# A two-helix minibinder against ribosomal protein uS9

The target is small ribosomal subunit protein uS9, and the binder is a minibinder of 63 residues.

Target sequence, uS9: MKEVIDTVGRRKTSVARVFMSPGKGKIVVNKLPVEEYFKDEFKRSQALKPLAVAEKQNDFDITINVKGGGLTGQSGAVSLAIARALVEFDESIRAALRPDRLLTRDPRMVERKKYGKKKARKSFQFSKR

Starting binder sequence: ETDLERLLRFIRMLLPEYEEAVEEGASEEEQRELLRVMMEMIPEEVPDFIRRVREKMREERHQ

## The target and the site

All structures and outcomes in this document are computational predictions, not measurements. Whether any of these designs binds in reality is unknown.

uS9 is a basic protein that contacts ribosomal RNA in the small subunit. The site is mostly strand surface. Target residues V8 and V15 offer small greasy patches, and target R10, R17, K67, R84 and R105 surround them with positive charge. Target D6 is an acidic exception near one edge, T13 sits in a loop, and N65 adds a polar spot beside K67.

The starting binder covers this surface with two helices. On helix 1, binder R9 pairs with target D6, F10 lies against V8 and R17, M13 covers D6, T7 and V8, and E17 forms salt bridges with R10, R84 and R105. On helix 2, binder L34, V37, M38 and M41 form a nonpolar stripe over T13, V15 and their neighbors, while E44 and E45 face K67 and R17. Each round below tests one substitution, or two together, on the current lead, which at first is this starting design.

## Helix 1 and the middle of helix 2

Round 1 tests A21F. Binder A21 sits on helix 1, where its small side chain only grazes target R10. The substituted design ranks far lower than the current lead, so A21 stays. The model no longer settles on a reliable placement of the binder, and F21 has no contacts that can be read with confidence. The likely reason is size: a phenylalanine ring needs much more room than a methyl group.

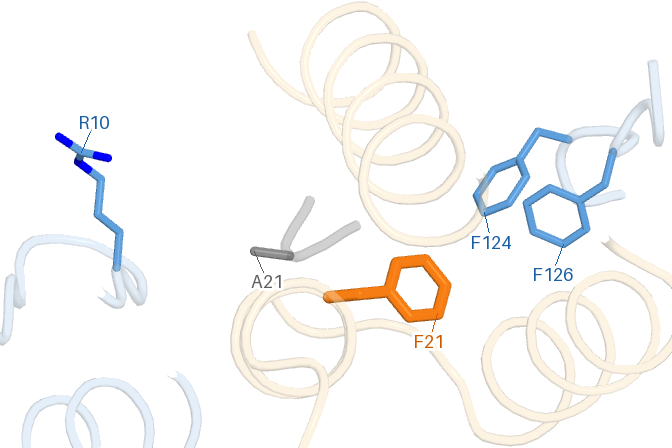
Close-up of A21F, with the old side chain in gray, the new one in orange and target residues R10, F124 and F126 in blue. Only one of the repeated predictions is pictured each time, with dashes for its possible hydrogen bonds; the description keeps to bonds found in a majority of the models.

Round 2 turns to helix 2 with V37L. Binder V37 nestles against target V15, K67 and G68. The substitution is predicted to be strongly deleterious, and V37 is kept. Again the computed pose is too uncertain to interpret. Since leucine is as nonpolar as valine, its larger side chain is the more plausible problem.

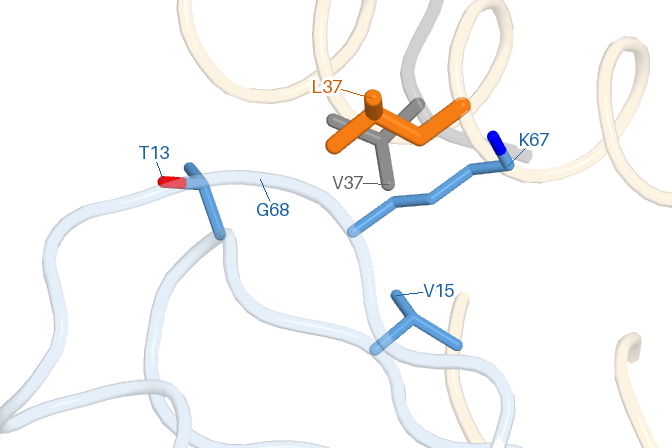
Close-up of V37L beside target residues T13, V15, K67 and G68.

Round 3 tests L35A, two positions earlier on the same helix. Binder L35 has no lasting contact with the target. The change is predicted to be neutral, and the current lead keeps its leucine. A35 makes no lasting contact either, which fits a position that takes no direct part in the interface.

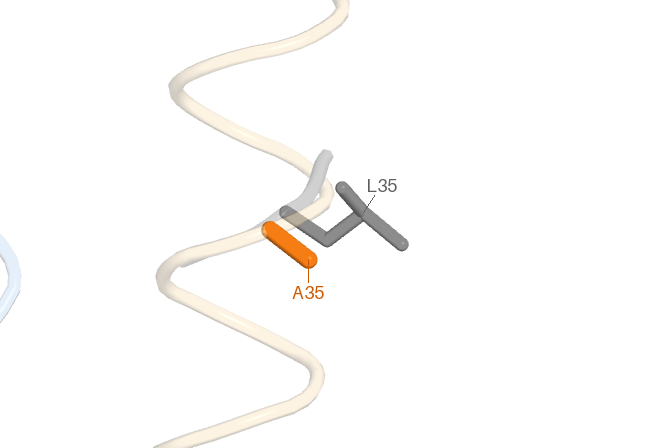
Close-up of L35A, where no target residue is near enough to be drawn.

## The charged edges, the stripe and the loop

Round 4 tests R9K on helix 1. Binder R9 forms a salt bridge with target D6, the acidic residue at this edge. The substitution is predicted to be tolerated, with no real difference in rank, and the lead remains as it was. K9 keeps the salt bridge and also lies against D6. Both side chains carry a positive charge, which is probably what matters to an aspartate.

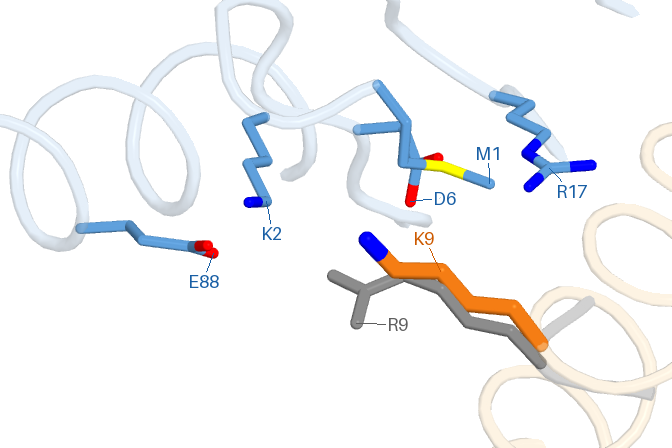
Close-up of R9K with target residues M1, K2, D6, R17 and E88.

Round 5 tests M38E on helix 2. Binder M38 covers target V15 with a long, nonpolar side chain. With glutamate there, the design ranks lower, and M38 is retained. E38 has only a glancing contact with V15. A charged group gains little from a valine, so the loss of nonpolar cover is a reasonable explanation.

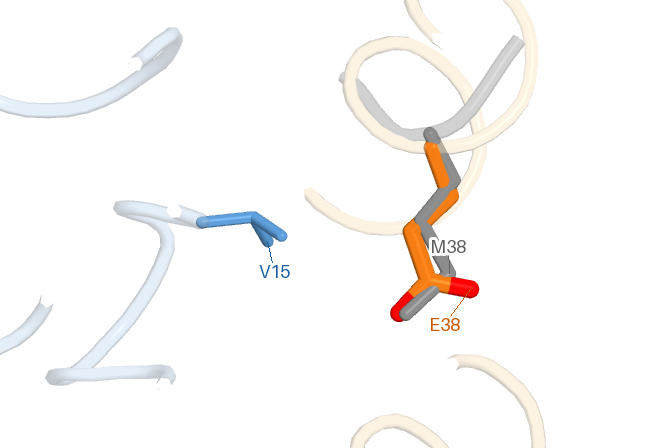
Close-up of M38E with target residue V15.

Round 6 moves to the loop between the helices with G25R. Binder G25 comes only lightly into contact with target K113. A large predicted loss follows, and the glycine stays. No dependable placement emerges from the model, so the new contacts cannot be described. Arginine brings both bulk and a positive charge close to a lysine, and either could be unwelcome.

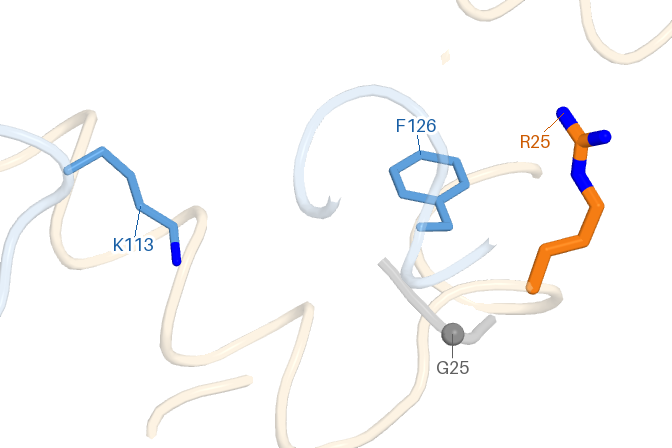
Close-up of G25R with target residues K113 and F126.

Round 7 tests E45Q on helix 2. Binder E45 forms a salt bridge with target R17, hydrogen-bonds to N65 and lies against R17, F19 and N65. The substitution is predicted to be neutral, and the current lead keeps E45. Q45 still rests against R17 and hydrogen-bonds to it, but its contacts with F19 and N65 disappear. The remaining polar contact with R17 may make up for the lost charge.

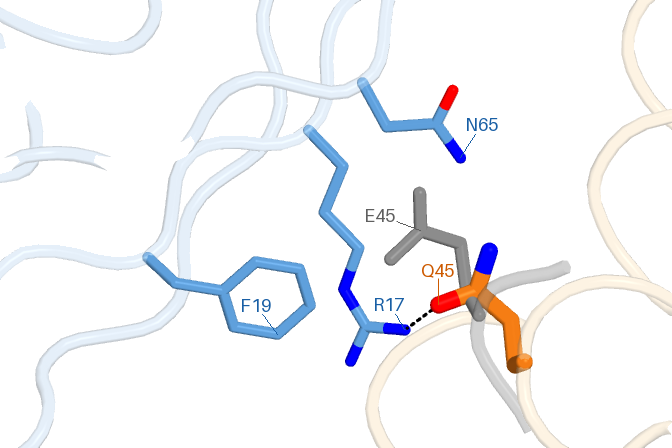
Close-up of E45Q with target residues R17, F19 and N65.

## The center of helix 1

Round 8 combines two substitutions, P16G + E20A. Binder P16 has no lasting target contact, while E20 forms a salt bridge with target R105. Together they are predicted to be beneficial: the design ranks higher and becomes the current lead. G16 still has no lasting contact, and A20 only skims R10 and R105. Elsewhere, E45 loses its packing against R17 and F19 and its hydrogen bond to N65. The contacts do not explain the gain, and because the two changes arrive together, neither can be credited alone.

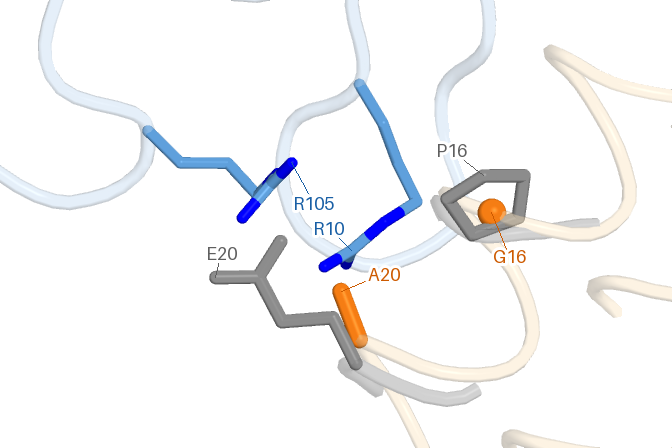
Close-up of E20A and P16G with target residues R10 and R105.

Round 9 tests E17M on this new lead. Binder E17 sits among three target arginines, forming salt bridges with R10, R84 and R105, and its backbone hydrogen-bonds to R10. The substitution is predicted to be damaging, and E17 is kept. M17 lies against R10 and V15 but has none of the salt bridges, while V37 loses G68 and M38 loses V15. Removing a negative charge from a cluster of arginines is the likeliest cost.

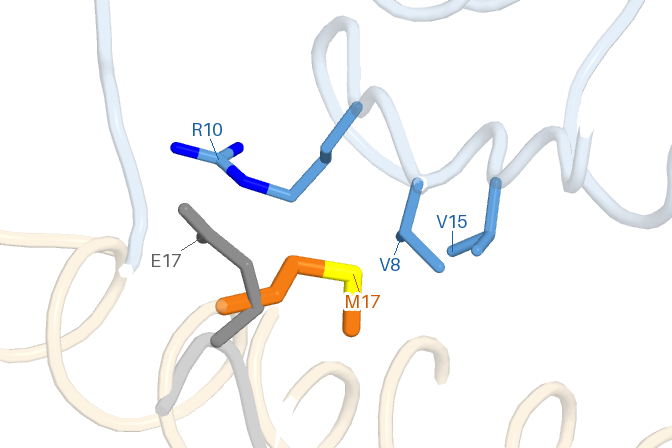
Close-up of E17M with target residues V8, R10 and V15, the old binder laid onto the new pose.

## The start of helix 1 and the far part of helix 2

Round 10 tests D3P, near the beginning of helix 1. Binder D3 has no lasting contact with the target. This design ranks higher than the current lead, and P3 is carried forward. P3 does not contact the target either, and two contacts elsewhere vanish: E24 with R105, and M41 with N65. The interface therefore does not account for the gain. An effect within the binder is possible, since proline is often well accommodated in the first turn of a helix.

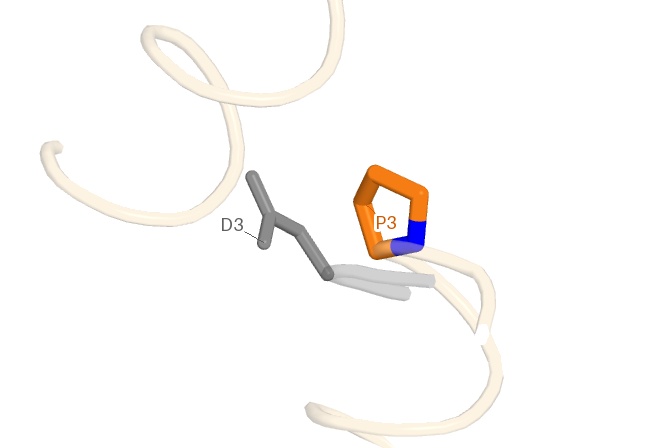
Close-up of D3P, where no target residue is near enough to be drawn.

Round 11 combines V37L + E45F on helix 2. In the current lead, binder V37 touches target V15, K67 and G68, and E45 has a salt bridge with R17. The pair ranks far lower, and neither change is kept. This time the contacts can be read: L37 still meets K67 and G68 but misses V15, and F45 lies against R17 without a salt bridge. R9 gains a hydrogen bond to the backbone of D6. The lost V15 contact and the lost charge are both plausible causes, but this round cannot separate them.

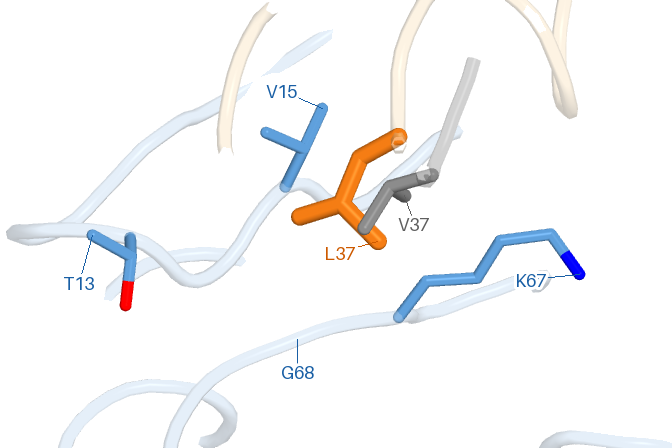
Close-up of V37L with target residues T13, V15, K67 and G68.

Round 12 tests P43A, also on helix 2. Binder P43 makes no lasting contact with the target. The substitution is predicted to be advantageous, so A43 joins the current lead. A43 does not reach the target, though its neighbor E44 now also lies against K67. Alanine suits the interior of a helix better than proline does, so a steadier helix is a possible reason.

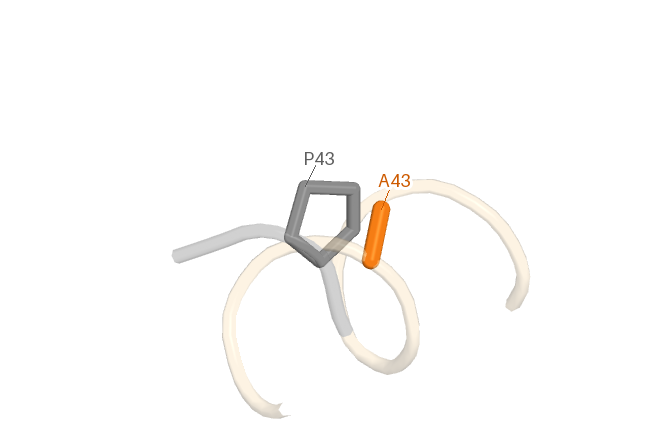
Close-up of P43A, where no target residue is near enough to be drawn.

## The strand surface and its margins

Round 13 tests F10L on helix 1. Binder F10 lays its aromatic side chain against target V8 and R17. The design ranks lower, and F10 stays. L10 still lies against R17 but no longer reaches V8; meanwhile M41 gains A16 and V37 loses G68. Leucine is smaller than phenylalanine and has no ring, so it probably covers this patch less well.

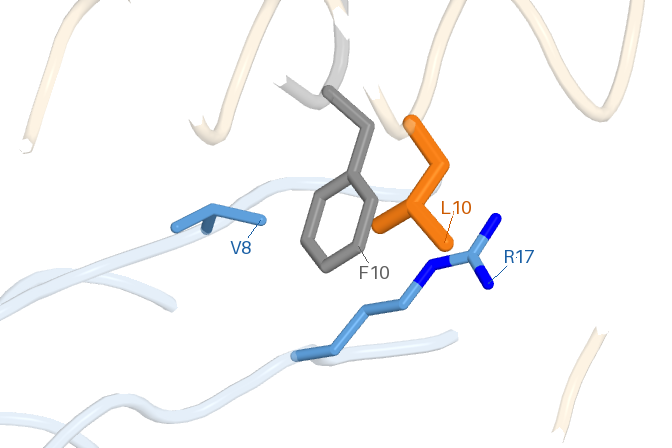
Close-up of F10L with target residues V8 and R17.

Round 14 tests D48N. Binder D48, farther along helix 2, has no lasting target contact. The result is predicted to be neutral, and the aspartate remains. N48 has no lasting contact either, which is consistent with a position whose charge hardly matters to the interface.

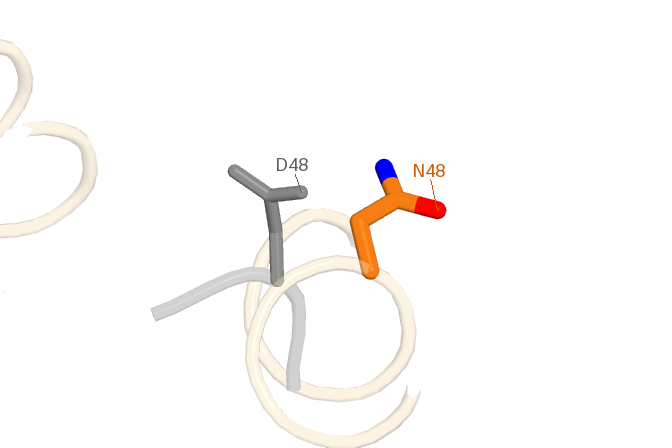
Close-up of D48N, where no target residue is near enough to be drawn.

Round 15 tests E24D, near the end of helix 1. Binder E24 forms a salt bridge with target R10. The shorter acid is predicted to be tolerated, ranking about level with the lead, which keeps E24. D24 pairs with R105 instead of R10, while E17 gives up its own salt bridge with R105. The negative charge is preserved and still finds an arginine, which may be why little changes.

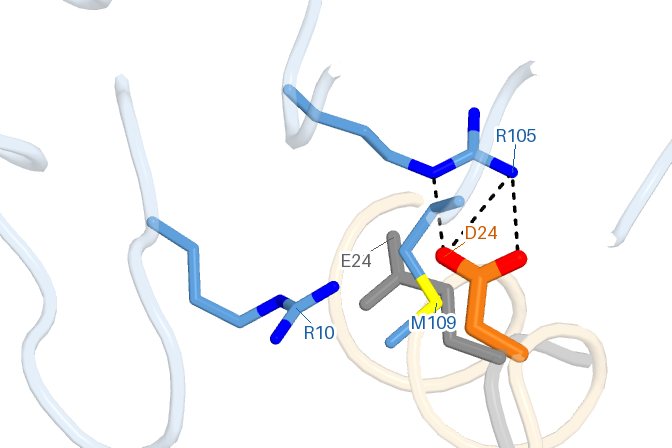
Close-up of E24D with target residues R10, R105 and M109, the old binder laid onto the new pose.

Round 16 tests M41E on helix 2. Binder M41 lies against target V15 and K67. The substitution is predicted to be deleterious, and M41 is retained. E41 gains a hydrogen bond to N65 and stays against K67, but its contact with V15 is gone. V37 also loses G68, E44 no longer rests against K67, and R9 is no longer close to the like-charged R17. A charged side chain is a poor replacement for methionine over a valine, which may outweigh the new polar contact.

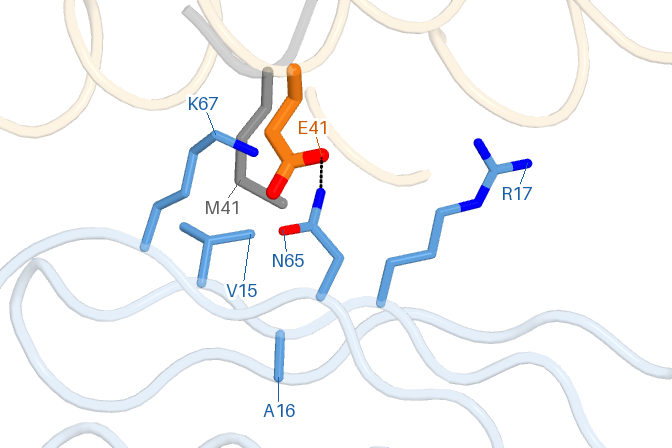
Close-up of M41E with target residues V15, A16, R17, N65 and K67.

The overall best design is thus the lead set in round 12, which carries D3P + P16G + E20A + P43A. It ranks far higher than the starting design, and its modelled interface is confident.

Final binder sequence: ETPLERLLRFIRMLLGEYEAAVEEGASEEEQRELLRVMMEMIAEEVPDFIRRVREKMREERHQ

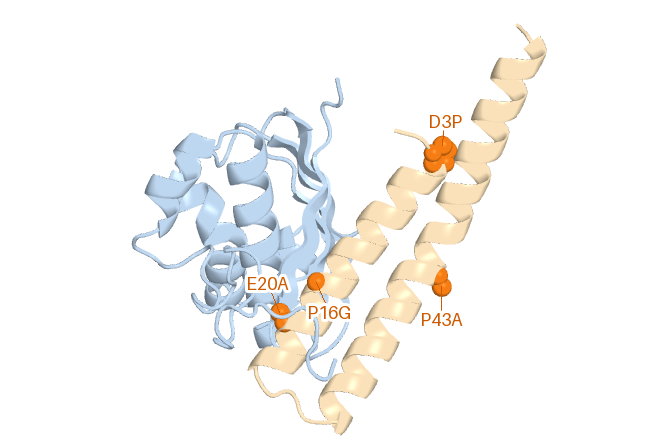
The whole final complex, with the target in pale blue, the binder in pale orange and the side chains that differ from the start as orange spheres.

## What this target wants from a binder

The predictions favor a nonpolar stripe flanked by acids. Over target V15, they favor methionine at binder positions 38 and 41, where glutamate ranks lower in both cases. Position 37 favors valine: leucine ranks far lower alone, and again alongside E45F, although that second result cannot be assigned to either change. Position 10 favors phenylalanine, which reaches both V8 and R17, whereas leucine there keeps only R17.

Around the arginines, the predictions favor an acid at position 17, which meets R10, R84 and R105 together. Position 24 accepts either glutamate or aspartate. Position 45 accepts glutamate or glutamine near R17, while phenylalanine there has been tried only with V37L and remains unresolved. Not every salt bridge proves necessary, since the one from E20 is lost in a design that ranks higher, though P16G changes at the same time. Next to target D6, position 9 accepts either arginine or lysine.

The main things to avoid are bulk and misplaced charge. Phenylalanine at position 21 and arginine at position 25 both rank far lower and leave the pose uncertain, so the predictions favor keeping these positions small.

Finally, some gains come from residues that never touch uS9. D3P and P43A each rank higher alone, and P16G does so together with E20A. This pattern hints that proline is better placed at the start of a helix than within it, but the contacts cannot confirm that. Other positions away from the target, 35 and 48, show no predicted effect from the changes tried.